# Editing an antibody Fv against an ArsR-type protein

The starting design is an antibody Fv whose heavy and light chains sit across helices and an adjoining loop of an HTH arsR-type domain-containing protein from the Terrabacteria group. All structures here are predicted, and every binding outcome is computed from them rather than measured.

Target: MPIIEELAAAVSLFHSLADPSRLLILRRLGQSEARVRDLTDELGLAQSTVSEHVACLRDCGLVTARAEGRQNFYSVATPEVLDVLESAQQLLASTGHKVDLCTTYGSQTR

Starting design: VH: EVTLKESGPALVKPTQTLTLTCTFSGFSLSTFLEVVGWIRQPPGKALEWLANIDSNDLKVYNPSLKNRLTISKDTSKNQVVLTMTNMDPVDTATYYCARIRRKAFAVWGQGTMVTVSS VL: DIQMTQSPSSLSASVGDRVTITCLASEDISKHLAWYQQKPGKAPKLLIYAAHWLQSGVPSRFSGSGSGTDYTLTISSLQPEDFATYYCQQSLSFPYTFGGGTKVEIK

Folding the sequences together gives this model.
């Protein structure tokens, strides 16, 4: 059994997090539940952008929805979602944010 | 090691404005996930959440006190400041600041007792 | 606002007893719940987050359980240092709200 196939889910997980707007949404949901309108107003993101990203995060199992009347309130699905973000934050600090200068993945290569 | 410490006046007269400063170490509000909140506890009573501020300068207030509260931060000094206008004897409480992690108040300051009286 | 109701408001127990404290939310909070311990004159200390996850450094005799609206903090074998007031807190929706507290006293 190829080791690469066993890692496919982990790679998909990191791809699901590899977007600034999705990271901002997850950070905000780390405080409390929110509707799309709340996220749009608070984060300064376009409504279509928020709706698309929230749908993506929900499909990936990182966010759940609670229906209340005609509105959906979104929240992080499990505390491990926030733990992953916290670990990434710690890793950036421990390595002096060197990944941002990386010739392959740094912000200047985009 | 993460620590937080509240500072401000111990005694405030009714109608005055209270200003409290939370000075912390071991983390920075320039860091993406950091959130600091304020909580108060009247003597012998339950805890009441007041406000949060995060690294993106998002500010959230308890709606019951929204017109009276202002929260701000000075990231370079590792400080969060809370002001509360029109103080009343019912606002007598111990005021805490705390670091929020995993949707919980993970690390608390020691608290500062604020008495509101003539 | 989500109202949190704790019971009992106080209890007396002996060292070694199993202690159970309950917290009822006015609506489904989907395990977005924390438990705190507070000793007289001290700040609260986080025990449990997300209903059942033990905070680092908290003894394993503490456990949290529950879902929906009903949550429980259990101390499996009460120790002398566990005499304190315990609070639950929901973090699903703003405003965050706390229970009224449960004072655990030595018999």
């Amino acid at each position: 059994m190829p080791i690469i196939e066993e890692l496919a889910a982990a790679v998909s997980l990191f791809h699901s997090l590899a977007d600034p707007s999705r990271l901002l949404i997850l950070r905000r949901l780390g405080q409390s539940e929110a509707r799309v309108r709340d996220l749009t107003d608070e984060l300064g993101l376009a409504q279509s952008t928020v709706s698309e990203h929230v749908a993506c995060l929900r499909d990936c199992g990182l966010v759940t929805a609670r229906a209340e009347g005609r509105q959906n309130f979104y929240s992080v699905a499990t505390p491990e979602v926030l733990d992953v973000l916290e670990s990434a934050q710690q890793l950036l600090a421990s390595t002096g944010h060197k990944v941002d200068l990386c010739t392959t993945y740094g912000s200047q290569t985009r | 090691e993460v620590t937080l410490k509240e500072s401000g006046p111990a005694l405030v007269k009714p109608t005055q404005t209270l200003t409290l400063t939370c000075t912390f170490s071991g983390f920075s509000l320039s860091t993406f996930l950091e959130v600091v909140g304020w909580i108060r506890q009247p003597p012998g009573k339950a805890l009441e959440w007041l406000a949060n501020i995060d690294s993106n300068d998002l500010k959230v207030y308890n709606p019951s006190l929204k017109n009276r509260l202002t929260i701000s931060k000075d990231t370079s000094k590792n400080q969060v400041v809370l002001t509360m206008t029109n103080m009343d004897p019912v606002d007598t409480a111990t005021y805490y600041c705390a670091r929020i992690r995993r949707k919980a108040f993970a690390v608390w300051g020691q608290g500062t007792m604020v008495t509101v009286s003539s | 606002d989500i109202q949190m109701t704790q019971s009992p408001s106080s209890l007396s127990a002996s060292v070694g007893d199993r202690v159970t404290i309950t917290c009822l939310a006015s609506e489904d909070i989907s395990k977005h719940l924390a438990w705190y311990q507070q000793k007289p004159g001290k700040a609260p200390k986080l025990l449990i987050y997300a209903a059942h996850w033990l905070q680092s450094g908290v003894p394993s005799r503490f456990s949290g359980s529950g879902s929906g609206t009903d949550y429980t903090l259990t101390i499996s074998s009460l120790q002398p240092e566990d005499f304190a007031t315990y609070y639950c807190q929901q973090s699903l929706s703003f405003p965050y709200t706390f229970g009224g507290g449960t004072k655990v006293e030595i018999k």

Numbering is sequential along each chain, not by an antibody scheme. The heavy chain covers target Arg27 and Gln89, and its CDR-H3 forms salt bridges with target Asp83 and Glu86. The light chain meets target Glu33 and Pro79, and both chains converge on target Gln31.

## 1. Light W53Y

Light Trp53 in CDR-L2 rests against target Pro79. What does tyrosine do here?

Prediction: The variant is far more likely to bind, by the model, and becomes the best design so far. Tyrosine keeps the proline contact and also touches and hydrogen-bonds to target Glu80. Its ring probably suits the proline while its hydroxyl suits the acid.

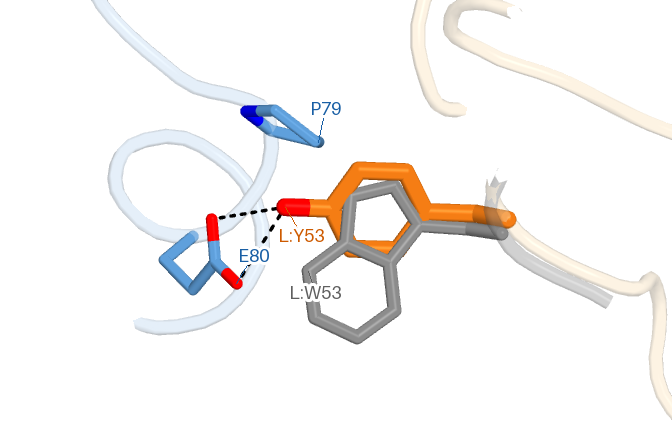
Light W53Y beside target Pro79 and Glu80, with the old side chain gray, the new one orange and target residues blue. Each close-up shows one of several predicted models, with close polar atoms joined by dashes; only those that persist from model to model count as bonds in the text.

## 2. Light A50K + L92G + Y96G

Light Ala50 in CDR-L2 touches target Pro79. In CDR-L3, Leu92 pairs backbones with target Glu33, and Tyr96 hydrogen-bonds to the backbone of target Gln31. How do a lysine and two glycines fare?

Prediction: Modelled binding is far weaker, and the edits are dropped. No reliable bound structure emerges. Glycines may strip away packing and loosen the loop, or lysine may crowd the proline; their effects cannot be separated.

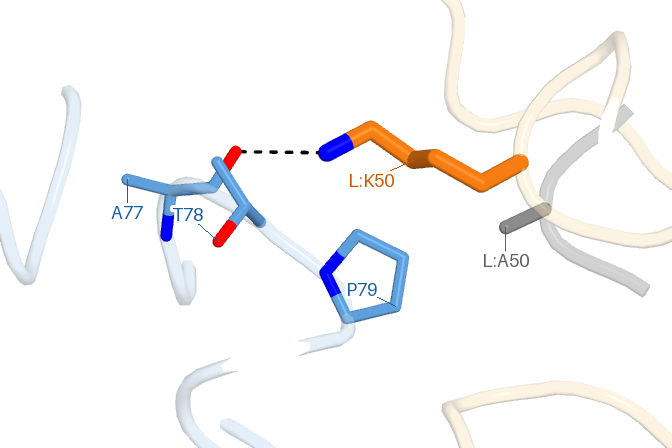
Light A50K with target Ala77, Thr78 and Pro79.

## 3. Heavy V35K

Heavy Val35 in CDR-H1 lies against target Gln31. What happens with lysine?

Prediction: This variant is predicted to bind far more weakly, so valine stays. The model cannot place the Fv with confidence. A long, charged side chain plausibly fits poorly among the residues surrounding the glutamine.

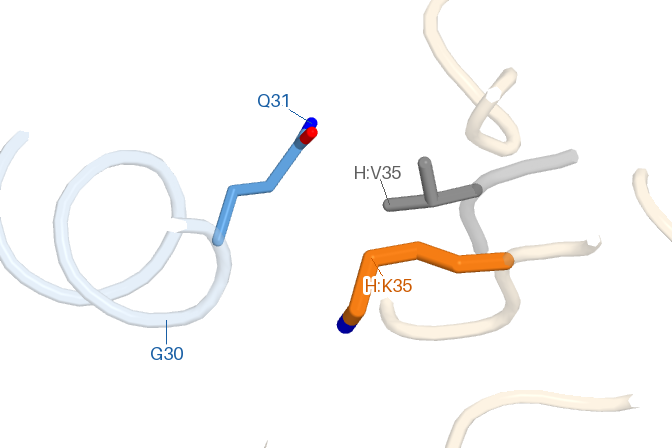
Heavy V35K near target Gly30 and Gln31.

## 4. Heavy R102K

Heavy Arg102 in CDR-H3 forms salt bridges with target Asp83 and Glu86. Does a different positive side chain matter?

Prediction: Expected binding is about the same, and arginine stays. Lysine keeps the bridge to target Asp83, loses that to Glu86 and touches Leu82, while heavy Lys103 reaches target Ser32. These changes may balance out.

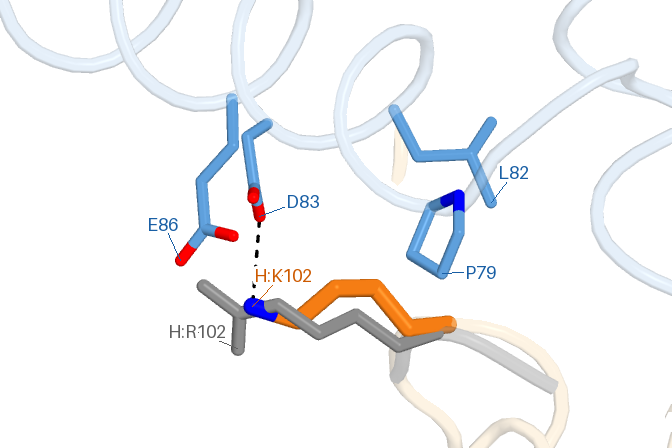
Heavy R102K with target Pro79, Leu82, Asp83 and Glu86.

## 5. Heavy N52Y

Heavy Asn52 in CDR-H2 hydrogen-bonds to target Gln31. How does tyrosine compare?

Prediction: The model makes binding far less likely, and asparagine is retained. There is no dependable structure to inspect, but the ring may be too large to preserve a close polar contact.

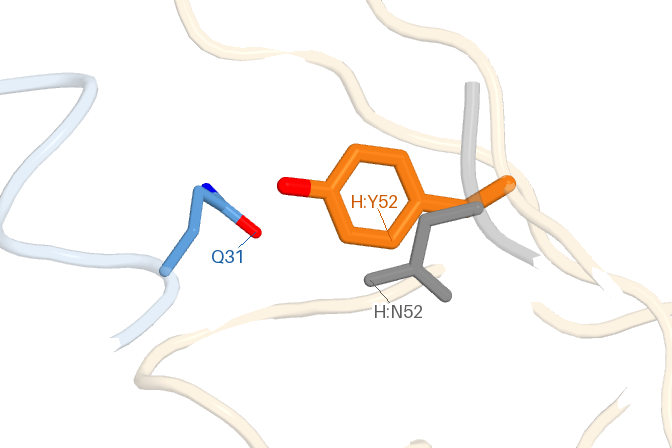
Heavy N52Y beside target Gln31.

## 6. Heavy S55E + N56W + light S93K

In CDR-H2, heavy Ser55 hydrogen-bonds to target Arg27 and heavy Asn56 leans on it. Light Ser93 in CDR-L3 touches target Glu33. What follows from adding two charges and a ring?

Prediction: The variant is expected to bind more weakly and is set aside. Heavy Glu55 forms a salt bridge with target Arg27, and heavy Trp56 contacts target Leu24 and Arg27. However, light Lys93 approaches the positive target Arg66, and heavy Phe32 and Leu33 lose backbone hydrogen bonds to target Arg27 and Gln89, respectively. Those costs may outweigh the gains.

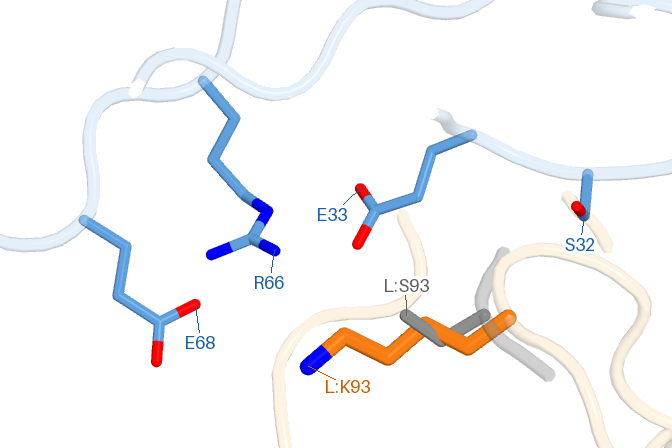
Light S93K among target Ser32, Glu33, Arg66 and Glu68.

## 7. Heavy T31H + L58H + light S93Y

Heavy Thr31 in CDR-H1 contacts target Gln89, heavy Leu58 in CDR-H2 contacts target Glu42, and light Ser93 contacts target Glu33. What if all three become aromatic?

Prediction: Computed binding is far weaker, and none of the edits is kept. The placement of the Fv is uncertain, so contacts cannot explain the result.

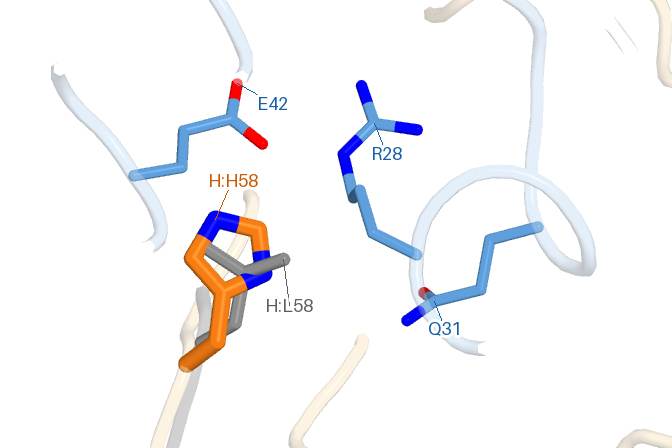
Heavy L58H with target Arg28, Gln31 and Glu42.

## 8. Heavy S55Q

Heavy Ser55 hydrogen-bonds to target Arg27. What does the longer glutamine change?

Prediction: The Fv is predicted to bind more weakly, so serine stays. Glutamine makes a hydrogen bond to the same arginine, leaving the decline unexplained by contacts. Holding a more flexible side chain still may carry a cost.

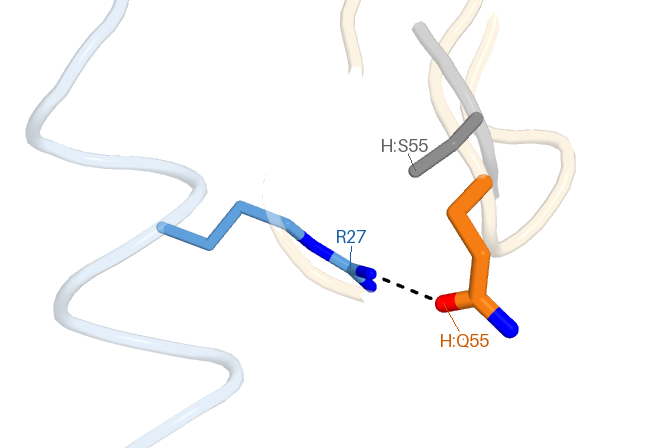
Heavy S55Q next to target Arg27.

## 9. Heavy R101K + K103F + light S30L

In CDR-H3, heavy Arg101 forms a salt bridge with target Glu86, and heavy Lys103 touches target Gly30. Light Ser30 in CDR-L1 has no consistent partner. How does this combination fare?

Prediction: It is predicted to bind more tightly and becomes the best design so far. Heavy Lys101 keeps the bridge, heavy Phe103 spreads over target Gly30, Val76, Thr78, Pro79 and Leu82, and light Leu30 meets target Arg66. Covering a largely nonpolar patch may offset a new close approach between heavy Glu34 and target Glu86, although no single edit can be credited.

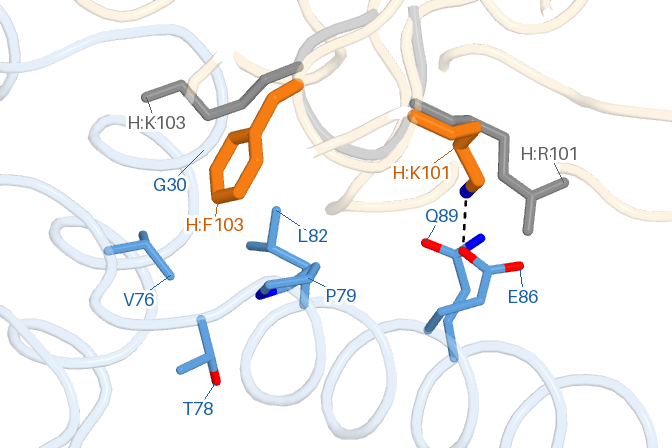
Heavy R101K + K103F with target residues including Gly30, Val76, Pro79, Leu82 and Glu86.

## 10. Heavy F103W

Heavy Phe103 now occupies the patch around target Val76 and Leu82. What does a larger ring system do?

Prediction: Modelled binding is essentially unchanged, and phenylalanine stays. Tryptophan covers the same patch, touches target Gln31 and hydrogen-bonds to the backbone of target Leu29 and Gly30. Light Tyr96 loses its packing against that glutamine, perhaps cancelling the benefit.

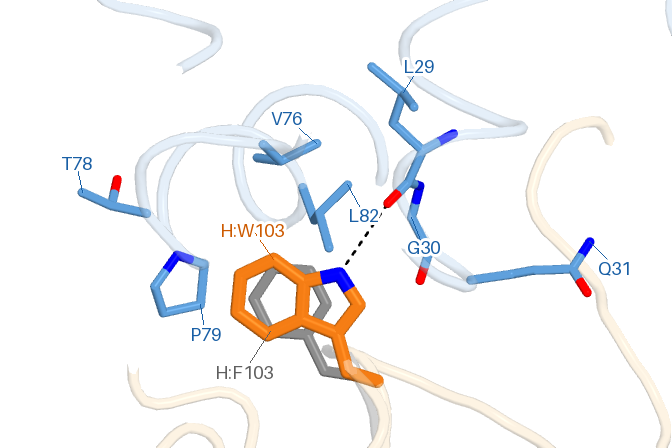
Heavy F103W among target residues including Leu29, Gly30, Gln31 and Val76.

## 11. Light L92D

Light Leu92 lies against target Glu33, their backbones joined by a hydrogen bond. How does aspartate compare?

Prediction: By the model, this variant is less likely to bind, and leucine remains. The backbone bond survives, but aspartate puts negative charge beside target Glu33, and light Ser93 loses its hydrogen bond to that residue. Repulsion is the likely cause.

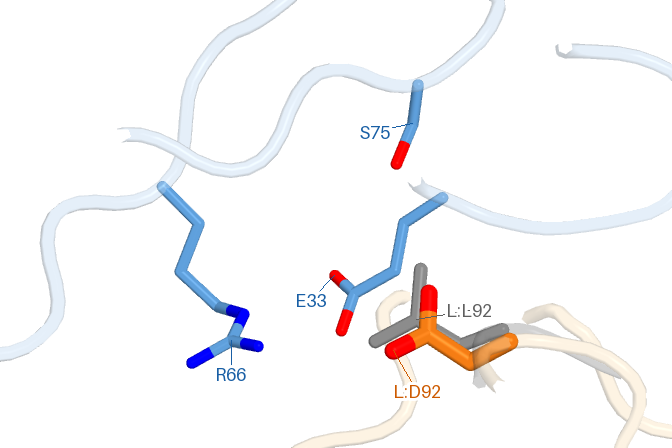
Light L92D with target Glu33, Arg66 and Ser75.

## 12. Heavy L58E + F103Y + light F94G

Heavy Leu58 touches target Glu42, heavy Phe103 covers the nonpolar patch, and light Phe94 in CDR-L3 rests on target Gln31 and Ser32. What happens when all three change?

Prediction: Far weaker binding is expected, and the edits are discarded. Heavy Glu58 only grazes target Glu42, heavy Tyr103 lacks the contacts with target Thr78 and Pro79, and light Gly94 makes no lasting contact. Lost packing and repulsion between the glutamates could both contribute.

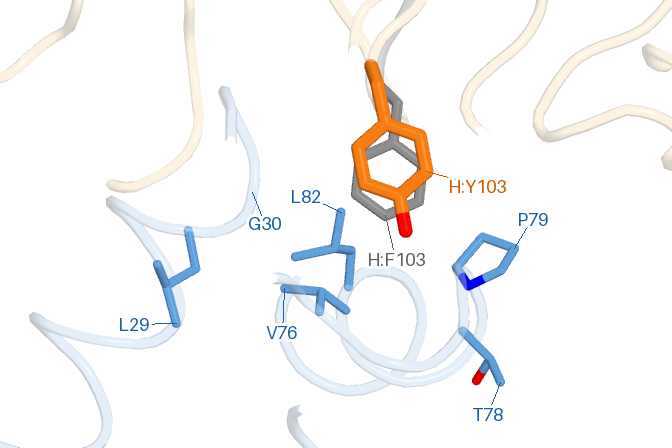
Heavy F103Y with target residues including Val76, Thr78, Pro79 and Leu82.

## 13. Heavy V60F

Heavy Val60 in CDR-H2 just brushes target Gln31. What does phenylalanine do here?

Prediction: The model favors tighter binding, making this the best design so far. The ring reaches target Arg28, Gln31 and Glu42, although light Tyr96 loses its packing against the glutamine. Phenylalanine probably fills spare room along the carbon-rich stems of these polar side chains.

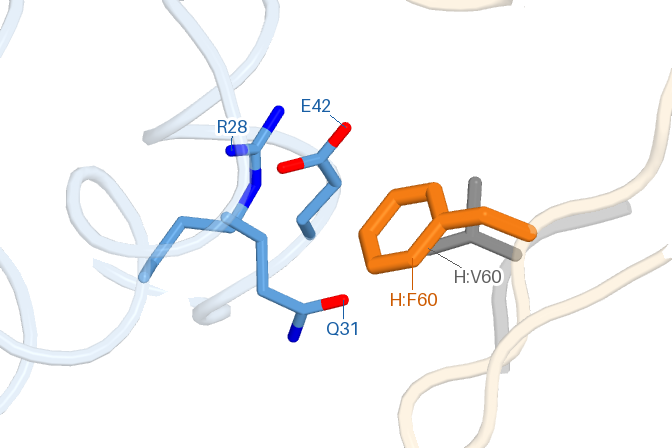
Heavy V60F beside target Arg28, Gln31 and Glu42.

## 14. Heavy F32I + V35T + light Y96H

Heavy Phe32 in CDR-H1 contacts target Leu23, Arg27 and Gln89. Heavy Val35 touches target Gln31, whose backbone hydrogen-bonds to light Tyr96. How do these replacements fare?

Prediction: The variant is predicted to bind more weakly and is not carried forward. Heavy Ile32 misses target Leu23, heavy Thr35 and light His96 scarcely reach target Gln31, and heavy Leu33 loses its backbone bond to target Gln89. A new hydrogen bond from heavy Asn56 to target Arg27 apparently cannot compensate.

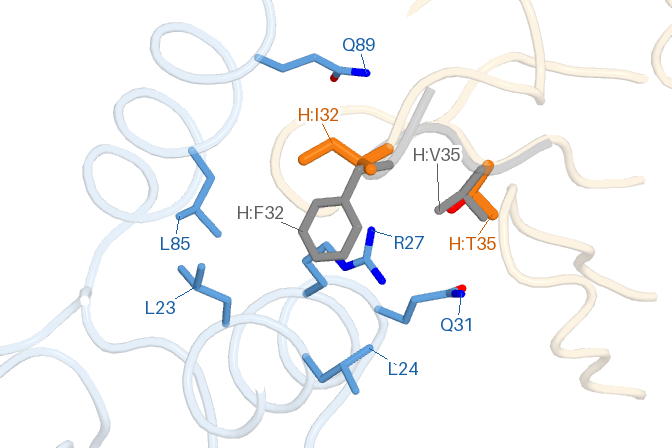
Heavy F32I + V35T with target residues including Leu23, Arg27, Gln31 and Gln89.

## 15. Light Y49F

Light Tyr49, a framework residue, sits against target Pro79. Does removing its hydroxyl matter?

Prediction: Binding is about as likely as before, by the model, and tyrosine stays. Phenylalanine keeps the proline contact, suggesting that the hydroxyl adds little.

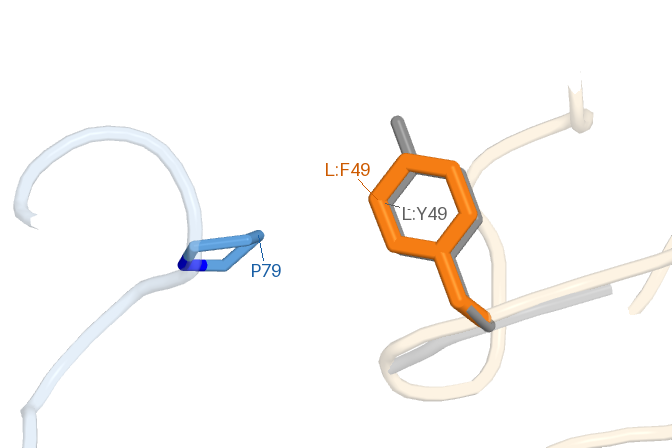
Light Y49F beside target Pro79.

## The overall best design

The best design carries heavy V60F + R101K + K103F and light S30L + W53Y. It is predicted to bind far more tightly than the start, with a confidently modelled interface.

Final design: VH: EVTLKESGPALVKPTQTLTLTCTFSGFSLSTFLEVVGWIRQPPGKALEWLANIDSNDLKFYNPSLKNRLTISKDTSKNQVVLTMTNMDPVDTATYYCARIKRFAFAVWGQGTMVTVSS VL: DIQMTQSPSSLSASVGDRVTITCLASEDILKHLAWYQQKPGKAPKLLIYAAHYLQSGVPSRFSGSGSGTDYTLTISSLQPEDFATYYCQQSLSFPYTFGGGTKVEIK

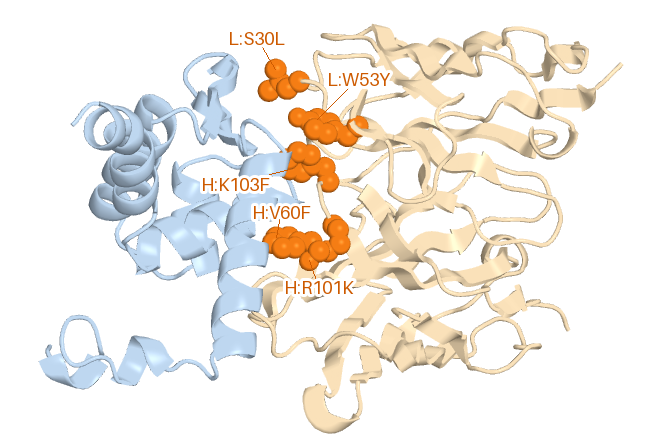
The final complex, with the target pale blue, the binder pale orange and side chains that differ from the start as orange spheres.

## What this target wants from a binder

The predictions favor a snug fit around target Gln31, with compact heavy Val35 and Asn52 and aromatic light Phe94 and Tyr96. Heavy position 60 has room for a phenylalanine to join them.

Around target Pro79, they favor rings: tyrosine at light 53, which also bonds to target Glu80, tyrosine or phenylalanine at light 49, and phenylalanine or tryptophan at heavy 103. Positive side chains at heavy 101 and 102 complement target Glu86 and Asp83.

The model argues against lysine at heavy 35, tyrosine at heavy 52, glutamine in place of the short heavy Ser55, and an acid at light 92 beside target Glu33. Glycines in CDR-L3 also look unfavorable, though that evidence comes only from combined edits.